Our target is a ClpX-type ZB domain-containing protein. The site we care about combines an exposed strand edge, a largely hydrophobic helix face and several neighbouring loops.

Here is the target's sequence: MLNDDLLRLARQAAMNLAEAQERAEGARTEYHQAVRRLHLAGASLREIADALEISHQRVHQMVEEAGGTPGWKPRRTPPEPACSFCGVTHTEPGSLVAGPGVYICHACVAASTVAIADAKDQPQVATPLACSFCDRPATEAQHLATGPGVRICERCVGFCSEIVDLYLD

And here is the starting minibinder, 85 residues long: SRKLIDEKIIEENGKKYKLEIYEMLREDGIYYYAVVRKENGEVLIPIAADKPTDDEEDIKFIKEKFLESAKDFVKEYEEQLKKKQ

Here is the predicted structure of the unmutated complex.
């Protein structure tokens, strides 16, 4: 027979450990994303490595894991390619534009363009959330269109729209 | 205005695909994207880079990511074709 008080304490300790592990994983993710944001803002991998006093190879790996690869690998192995914004599976050639760990179909590019244009008529709200394509956080001057767990900013949707116009119907 | 700056062949399942890498001049800078094509020239998927840049190290990194992404997508596409057989 287990001691009920000791078992309760063991379960509480297990919960505390799980919470600490989650916080540590979150901090690691934020660190890798911060490194990716430095790179996206124009710093070379060597400049980042020198500034943080880590190897160029480590910086390259961190950018791969965080910004170049959040969802690049896991999302690229689902059973069927699907638009990250609407969730619809697109099996026909020319149905999607791929970004870093994200897909967007031409209908969602159009919908996102409209959503961003509509948002410009409203007061801006600062948000820490980042564009899923460029990983830059939104500012009061920048609007994001959203899908489930994904976001696209005005700059990135404009770029995707030009690609759609050139290559997709 | 856009300019083809590189191309590579991707082989999967005995089939050939082409990865074309482009630079596109836009109002706020130089953007990079890629297009994966089937052997018959049909566009399979374009791939957009995450930022405009003129840094040669960034461009090198972006090209590496395009090739990785293209290979992954072609592999998945070929697997989907097998499921439908």
């Amino acid at each position: 027979m287990l001691n009920d008080d000791l078992l309760r304490l063991a379960r509480q300790a297990a919960m505390n450990l799980a919470e600490a592990q989650e916080r540590a994983e979150g901090a690691r993710t934020e660190y890798h994303q911060a490194v990716r944001r430095l790179h996206l803002a124009g710093a070379s991998l060597r400049e980042i490595a020198d500034a943080l006093e880590i190897s160029h190879q480590r910086v390259h790996q961190m950018v791969e894991e965080a910004g170049g690869t959040p969802g690049w690998k896991p999302r690229r192995t689902p059973p069927e390619p699907a638009c990250s914004f609407c969730g619809v599976t697109h099996t026909e050639p020319g149905s999607l534009v791929a970004g870093p760990g994200v897909y967007i179909c031409h209908a969602c590019v159009a919908a996102s363009t409209v959503a961003i244009a509509d948002a410009k008529d409203q007061p801006q709200v600062a948000t820490p959330l980042a564009c899923s394509f460029c990983d830059r956080p939104a500012t009061e001057a920048q609007h994001l269109a959203t899908g489930p767990g994904v976001r696209i900013c005005e700059r990135c949707v404009g770029f995707c729209s030009e690609i759609v116009d050139l290559y997709l119907d | 205005s856009r300019k083809l700056i590189d191309e590579k062949i991707i082989e999967e399942n005995g089939k050939k695909y082409k990865l074309e890498i482009y630079e596109m001049l836009r109002e706020d800078g130089i953007y990079y994207y890629a297009v994966v094509r089937k052997e018959n020239g049909e566009v399979l998927i374009p791939i957009a880079a995450d930022k405009p840049t003129d840094d040669e190290e960034d461009i090198k990194f972006i090209k590496e990511k395009f090739l990785e992404s293209a290979k992954d997508f072609v592999k998945e596409y070929e697997e989907q074709l097998k499921k439908k057989q």

Every structure you'll meet is predicted, and every verdict on binding is computed from those models rather than measured.

At the start, the binder's fourth strand makes backbone hydrogen bonds to target G94 and A98. Binder M24, R26, Y31 and Y33 cover the target helix around F159, while the binder's own helix runs past the target's loops. Each step makes one or two substitutions in the best design so far, which I'll call the reference.

If we make Y22H, the binder is predicted to bind about equally well. Position 22 sits on the second strand, and either ring, tyrosine or histidine, only grazes target Y167. There is presumably little to gain or lose at such a marginal contact, and we stay with the starting design.

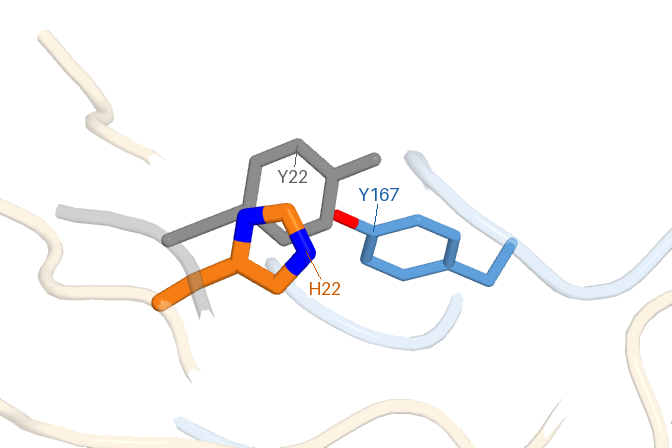
Y22H beside target Y167, with the old side chain in gray, the new one in orange and the target in blue. These views use one predicted model apiece and draw its polar contacts as dashes; the text counts only contacts that most of the models share.

The E76W variant's modelled grip is tighter than before. On the binder's helix, glutamate merely skims the target loop from T77 to P81, whereas tryptophan settles against target P81 and T91. A broad ring suits the nonpolar surface of a proline, which may outweigh the packing lost between binder F73 and target Y103, and between binder Q80 and target E80. This becomes the reference.

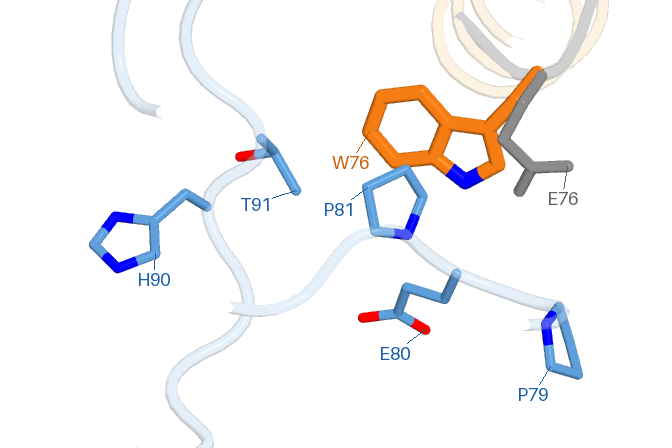
E76W near target E80, P81 and T91, with the old binder laid onto the new pose.

Here's my read on M24W with I47L: probably a large loss in predicted affinity. On the second strand, tryptophan keeps methionine's contacts with target F159 and E162 and adds L166. On the fourth, leucine meets target A98 just as isoleucine does. Binder R26 stops resting against target E162, so crowding is conceivable, but we can't separate the two substitutions. Neither is kept.

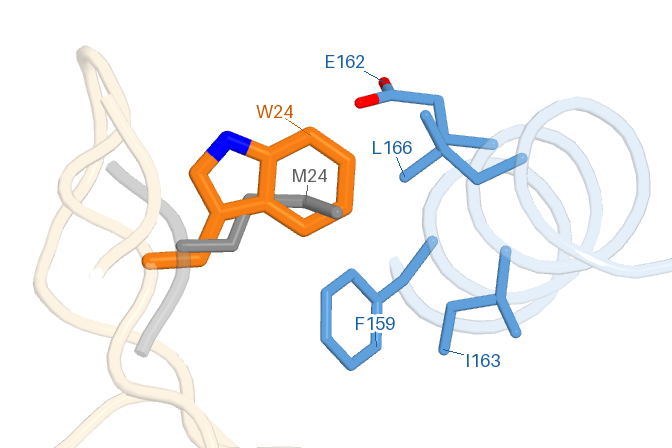
M24W with target F159, E162, I163 and L166.

For F61K against this target, the prediction is no real effect. The phenylalanine on the binder's helix lies against target L40 and G71. Lysine finds no lasting partner, and binder K65 also lets go of target W72. Those contacts appear dispensable in this design, and the reference stands.

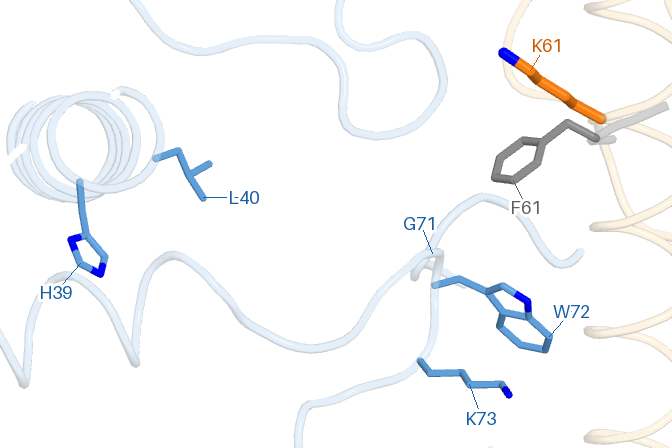
F61K with target H39, L40, G71, W72 and K73.

If we make Y31R and V43K together, we expect weaker binding. On the third strand, tyrosine covers target R155 and F159; arginine keeps F159 but brings a positive charge close to target R136. The loop lysine retains valine's contact with target Y167 and adds hydrogen bonding to it. Meanwhile the binder shifts, and its Y33 loses hold of target Y167. Repulsion or the shift could be responsible, and we drop both substitutions.

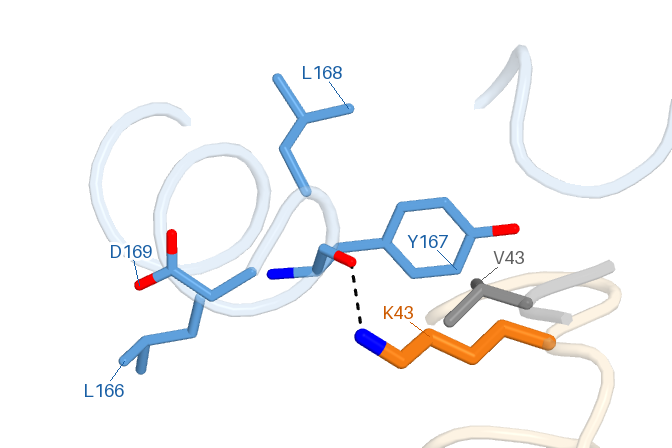
V43K beside target L166, Y167, L168 and D169.

With K65F and F73N, the computed grip is tighter. Both sit on the binder's helix. Position 65 leaves target W72 for P74, G99 and P100, a proline-rich patch well suited to an aromatic ring. Position 73 trades contact with target P81 for a hydrogen bond to target Y103. Binder S69 also gains a hydrogen bond to target T77, and binder D72 a salt bridge to target R76. The credit goes to the pair, and both enter the reference.

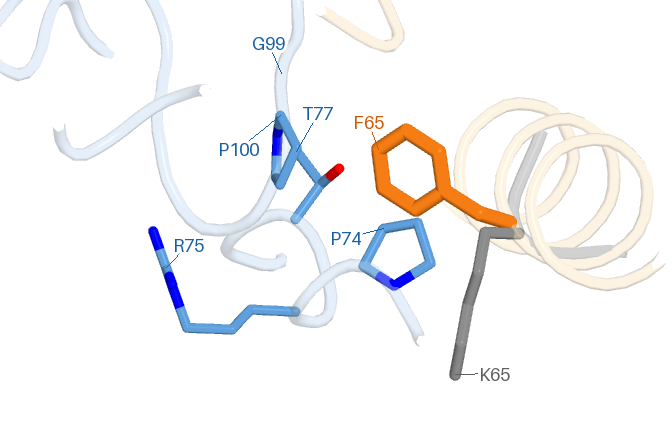
K65F among target P74, G99 and P100, with the old binder laid onto the new pose.

My read on F65W is probably no real difference in predicted affinity. Tryptophan occupies the same patch of target P74, G99 and P100, while elsewhere binder R26 picks up a hydrogen bond to the backbone of target R155. The patch seems content with either aromatic, so phenylalanine stays.

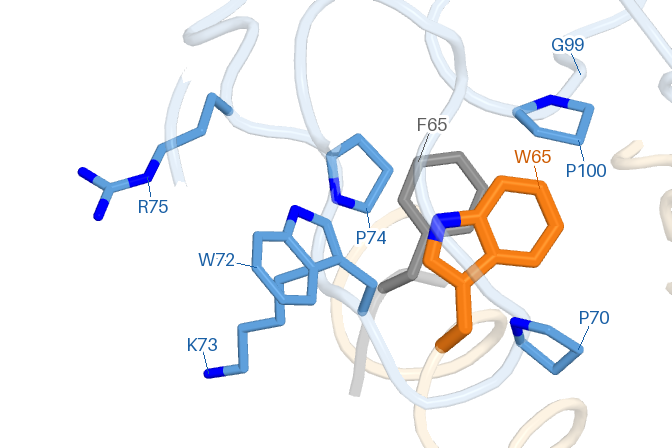
F65W with target W72, P74, G99 and P100.

D72G comes out neutral in the prediction. Glycine removes the salt bridge from the binder's helix to target R76. Binder F65 also loses target P74, and binder S69 its hydrogen bond to target T77. Why so little cost? Perhaps water competes well for those polar groups, leaving their pairing worth little. The reference keeps D72.

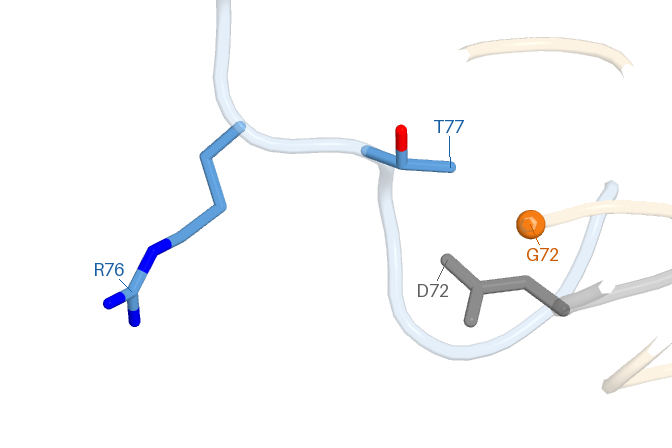
D72G beside target R76 and T77.

If Y31F and L44Q are made, the binder is expected to bind less well. Phenylalanine preserves tyrosine's contacts with target R155 and F159. On the fourth strand, leucine rests on target P93 and pairs its backbone with target G94, but glutamine hardly reaches either, and the binder moves. That makes me suspect position 44, though the missing hydroxyl at 31 could also matter. We keep neither.

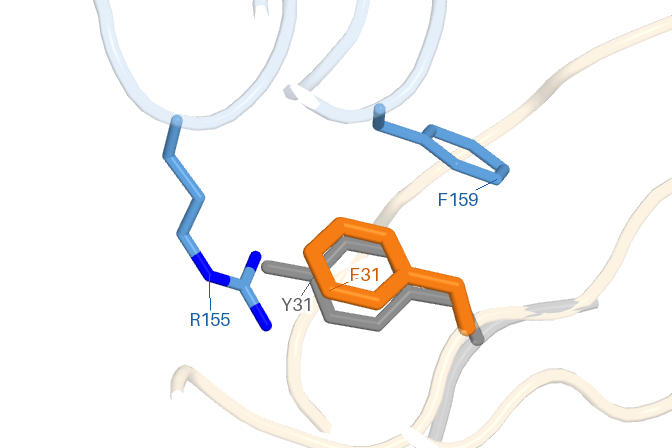
Y31F with target R155 and F159.

The R26G variant's predicted grip is far looser than before. Arginine, on the second strand, lies across target F159 and E162 and forms a salt bridge with that glutamate, using both its hydrocarbon stem and its charged tip. Glycine offers neither and may also loosen the strand. The variant can't be placed on the target with confidence, so I can't describe its contacts. R26 stays.

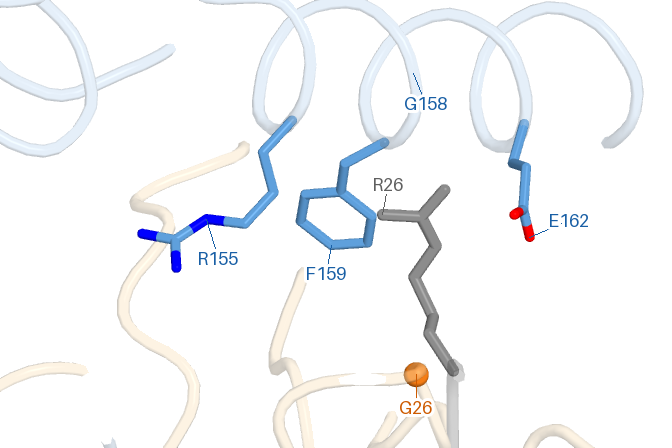
R26G near target R155, G158, F159 and E162, with the variant laid onto the earlier design's pose.

For Y33L, I read the models as showing probably no real change in affinity. This third-strand tyrosine touches target F159, I163 and Y167 and hydrogen-bonds to Y167. Leucine keeps only the packing against I163 and Y167. Hydrophobic contact may suffice, although new salt bridges, from binder D50 to target R136 and binder D58 to target R36, could be compensating. The reference is unchanged.

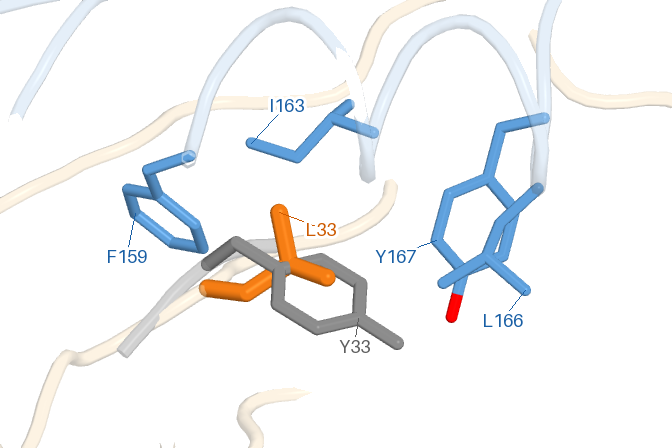
Y33L with target F159, I163, L166 and Y167.

Y22V with P46I is computed to be unfavorable. Position 22 still only brushes target Y167. On the fourth strand, proline nestles among target V97, I163 and L168; isoleucine keeps the backbone bond to target A98 but leans on I163 and Y167. Proline's compact ring may fit this spot better, though the paired substitution leaves that unproven. Both are set aside.

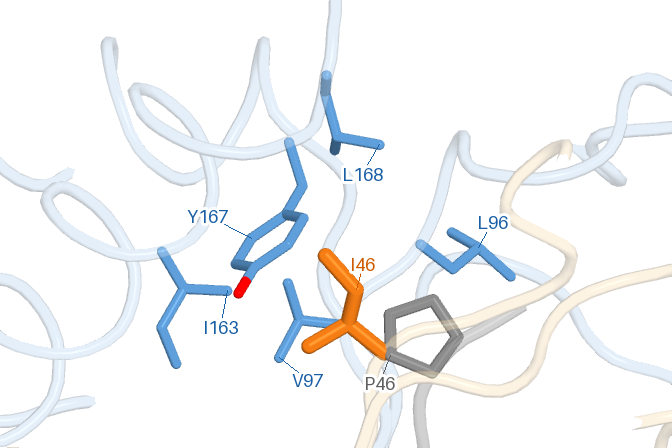
P46I among target V97, I163, Y167 and L168.

If we make D50G, the binder is predicted to bind better. This loop aspartate presses against target F133, C156 and F159, awkward company for a charge. Glycine instead makes a backbone-to-backbone hydrogen bond with target F133, and binder A49 and D58 gain contacts with target W72. Plausibly, shedding the charged side chain lets the loop approach more closely. Some packing by binder R26 and Y31 is lost, but this is our new reference.

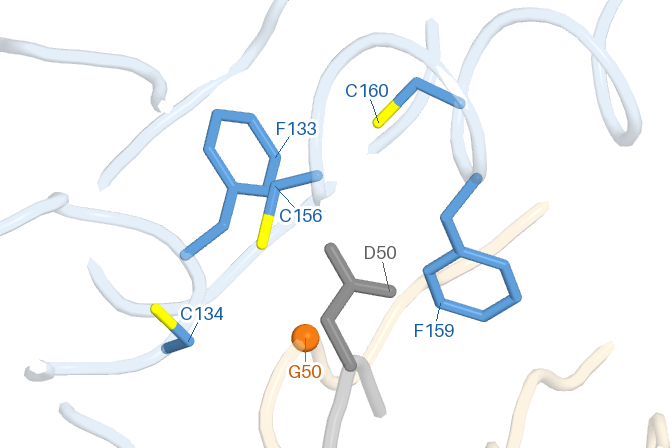
D50G with target F133, C134, C156 and F159.

The W76N variant's modelled hold is looser. Tryptophan spans target E80 and P81, whereas asparagine touches target P79 and hydrogen-bonds to the backbone of target P78. Apparently that small polar contact can't replace a broad ring, so we retain tryptophan.

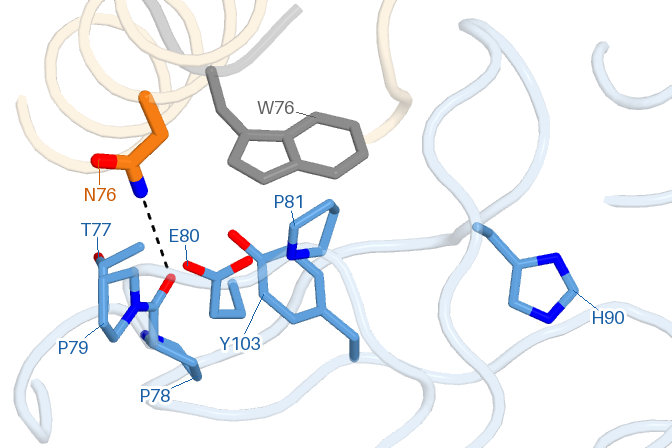
W76N beside target P78, P79, E80 and P81.

Here's my read on W76E: probably a large drop in computed affinity. Restoring the starting glutamate preserves contact with target P81 but gives up target E80, and binder S69 no longer rests on target T77. Beyond losing the ring, we put a negative charge near target E80, which may be why this fares worse than asparagine. Again W76 stays.

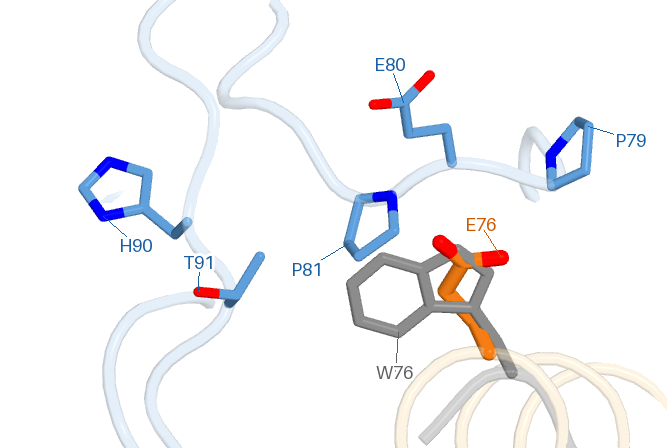
W76E with target P79, E80, P81, H90 and T91.

For Y31I, the predicted verdict is unfavorable. Both side chains reach target F159, but the neighbours suffer: binder M24 loses target E162, and binder R26 loses target F159 and its hydrogen bond to the backbone of target R155. Binder P52 does gain contact with that arginine. I infer that tyrosine helps organize this cluster, and we keep it.

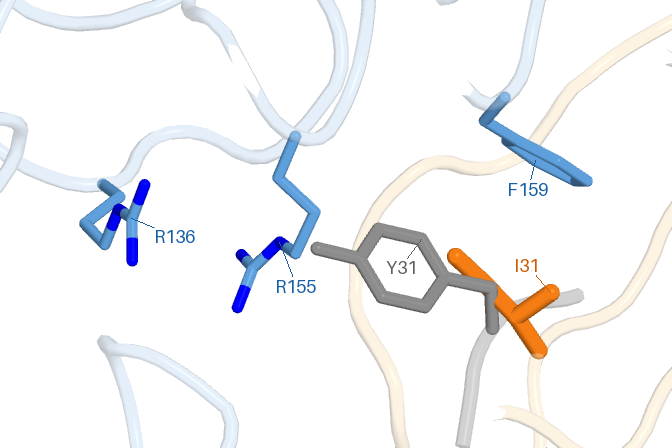
Y31I with target R136, R155 and F159.

If A48V and K84H go in together, we expect about the same binding. On the fourth strand, valine keeps alanine's backbone bond to target A98 and its contact with target F159, and also reaches target V97, F133 and I163. Binder M24 loses target E162. At the end of the binder's helix, neither residue at 84 engages the target consistently. The extra packing brings no evident net benefit, and the reference stands.

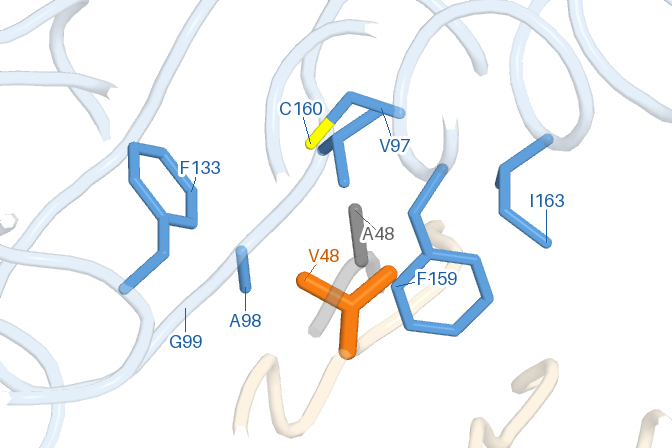
A48V among target V97, A98, F133, F159 and I163.

The R26D variant's grip is predicted to be looser. Arginine's salt bridge to target E162, packing on F159 and hydrogen bond to the R155 backbone all disappear, and aspartate finds no stable partner. A short acid seems a poor match for a site offering a ring and another acid. Binder D28 and Y31 now lean on target R155, perhaps softening the loss, but we keep arginine.

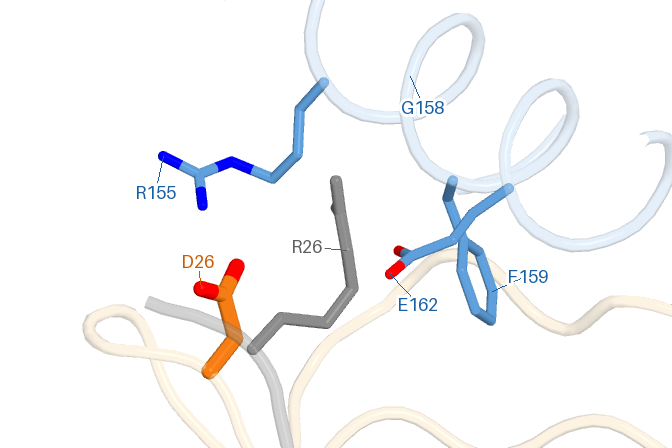
R26D with target R155, G158, F159 and E162.

The best design overall therefore carries D50G, K65F, F73N and E76W. It is predicted to bind far better than the start, and its interface is modelled with confidence.

Here is its sequence: SRKLIDEKIIEENGKKYKLEIYEMLREDGIYYYAVVRKENGEVLIPIAAGKPTDDEEDIKFIKEFFLESAKDNVKWYEEQLKKKQ

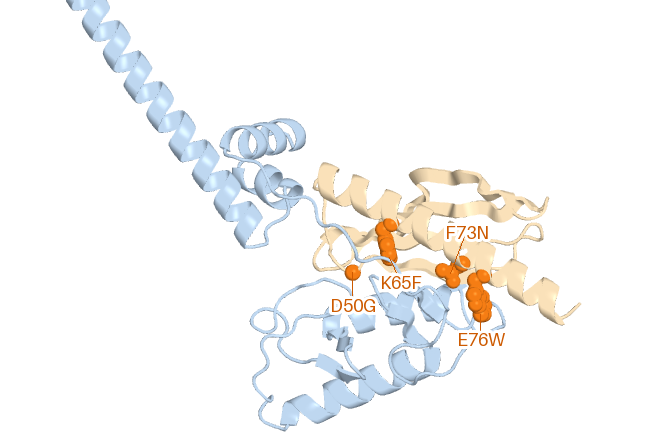
The whole final complex, with the target in pale blue, the binder in pale orange and the side chains that differ from the start as orange spheres.

So what does this target want? The predictions favor a binder strand whose positions 44, 46 and 48 pair with the backbone of target G94 and A98, with leucine at 44 and proline at 46 the safer choices. Facing the target helix, they favor arginine at binder position 26 for target E162 and F159, tyrosine at 31, and a hydrophobic side chain at 33, where leucine also serves. At binder position 50, they favor glycine, whose backbone can bond to target F133.

Along the binder's helix, they favor tryptophan at 76 against target P81, and an aromatic at 65 against target P74 and P100 in combination with asparagine at 73 for target Y103. Binder positions 61 and 72 look more forgiving. The things to avoid, on these predictions, are glycine or aspartate at 26, isoleucine at 31, an acid against the hydrophobic patch at 50, and a small polar or acidic side chain at 76.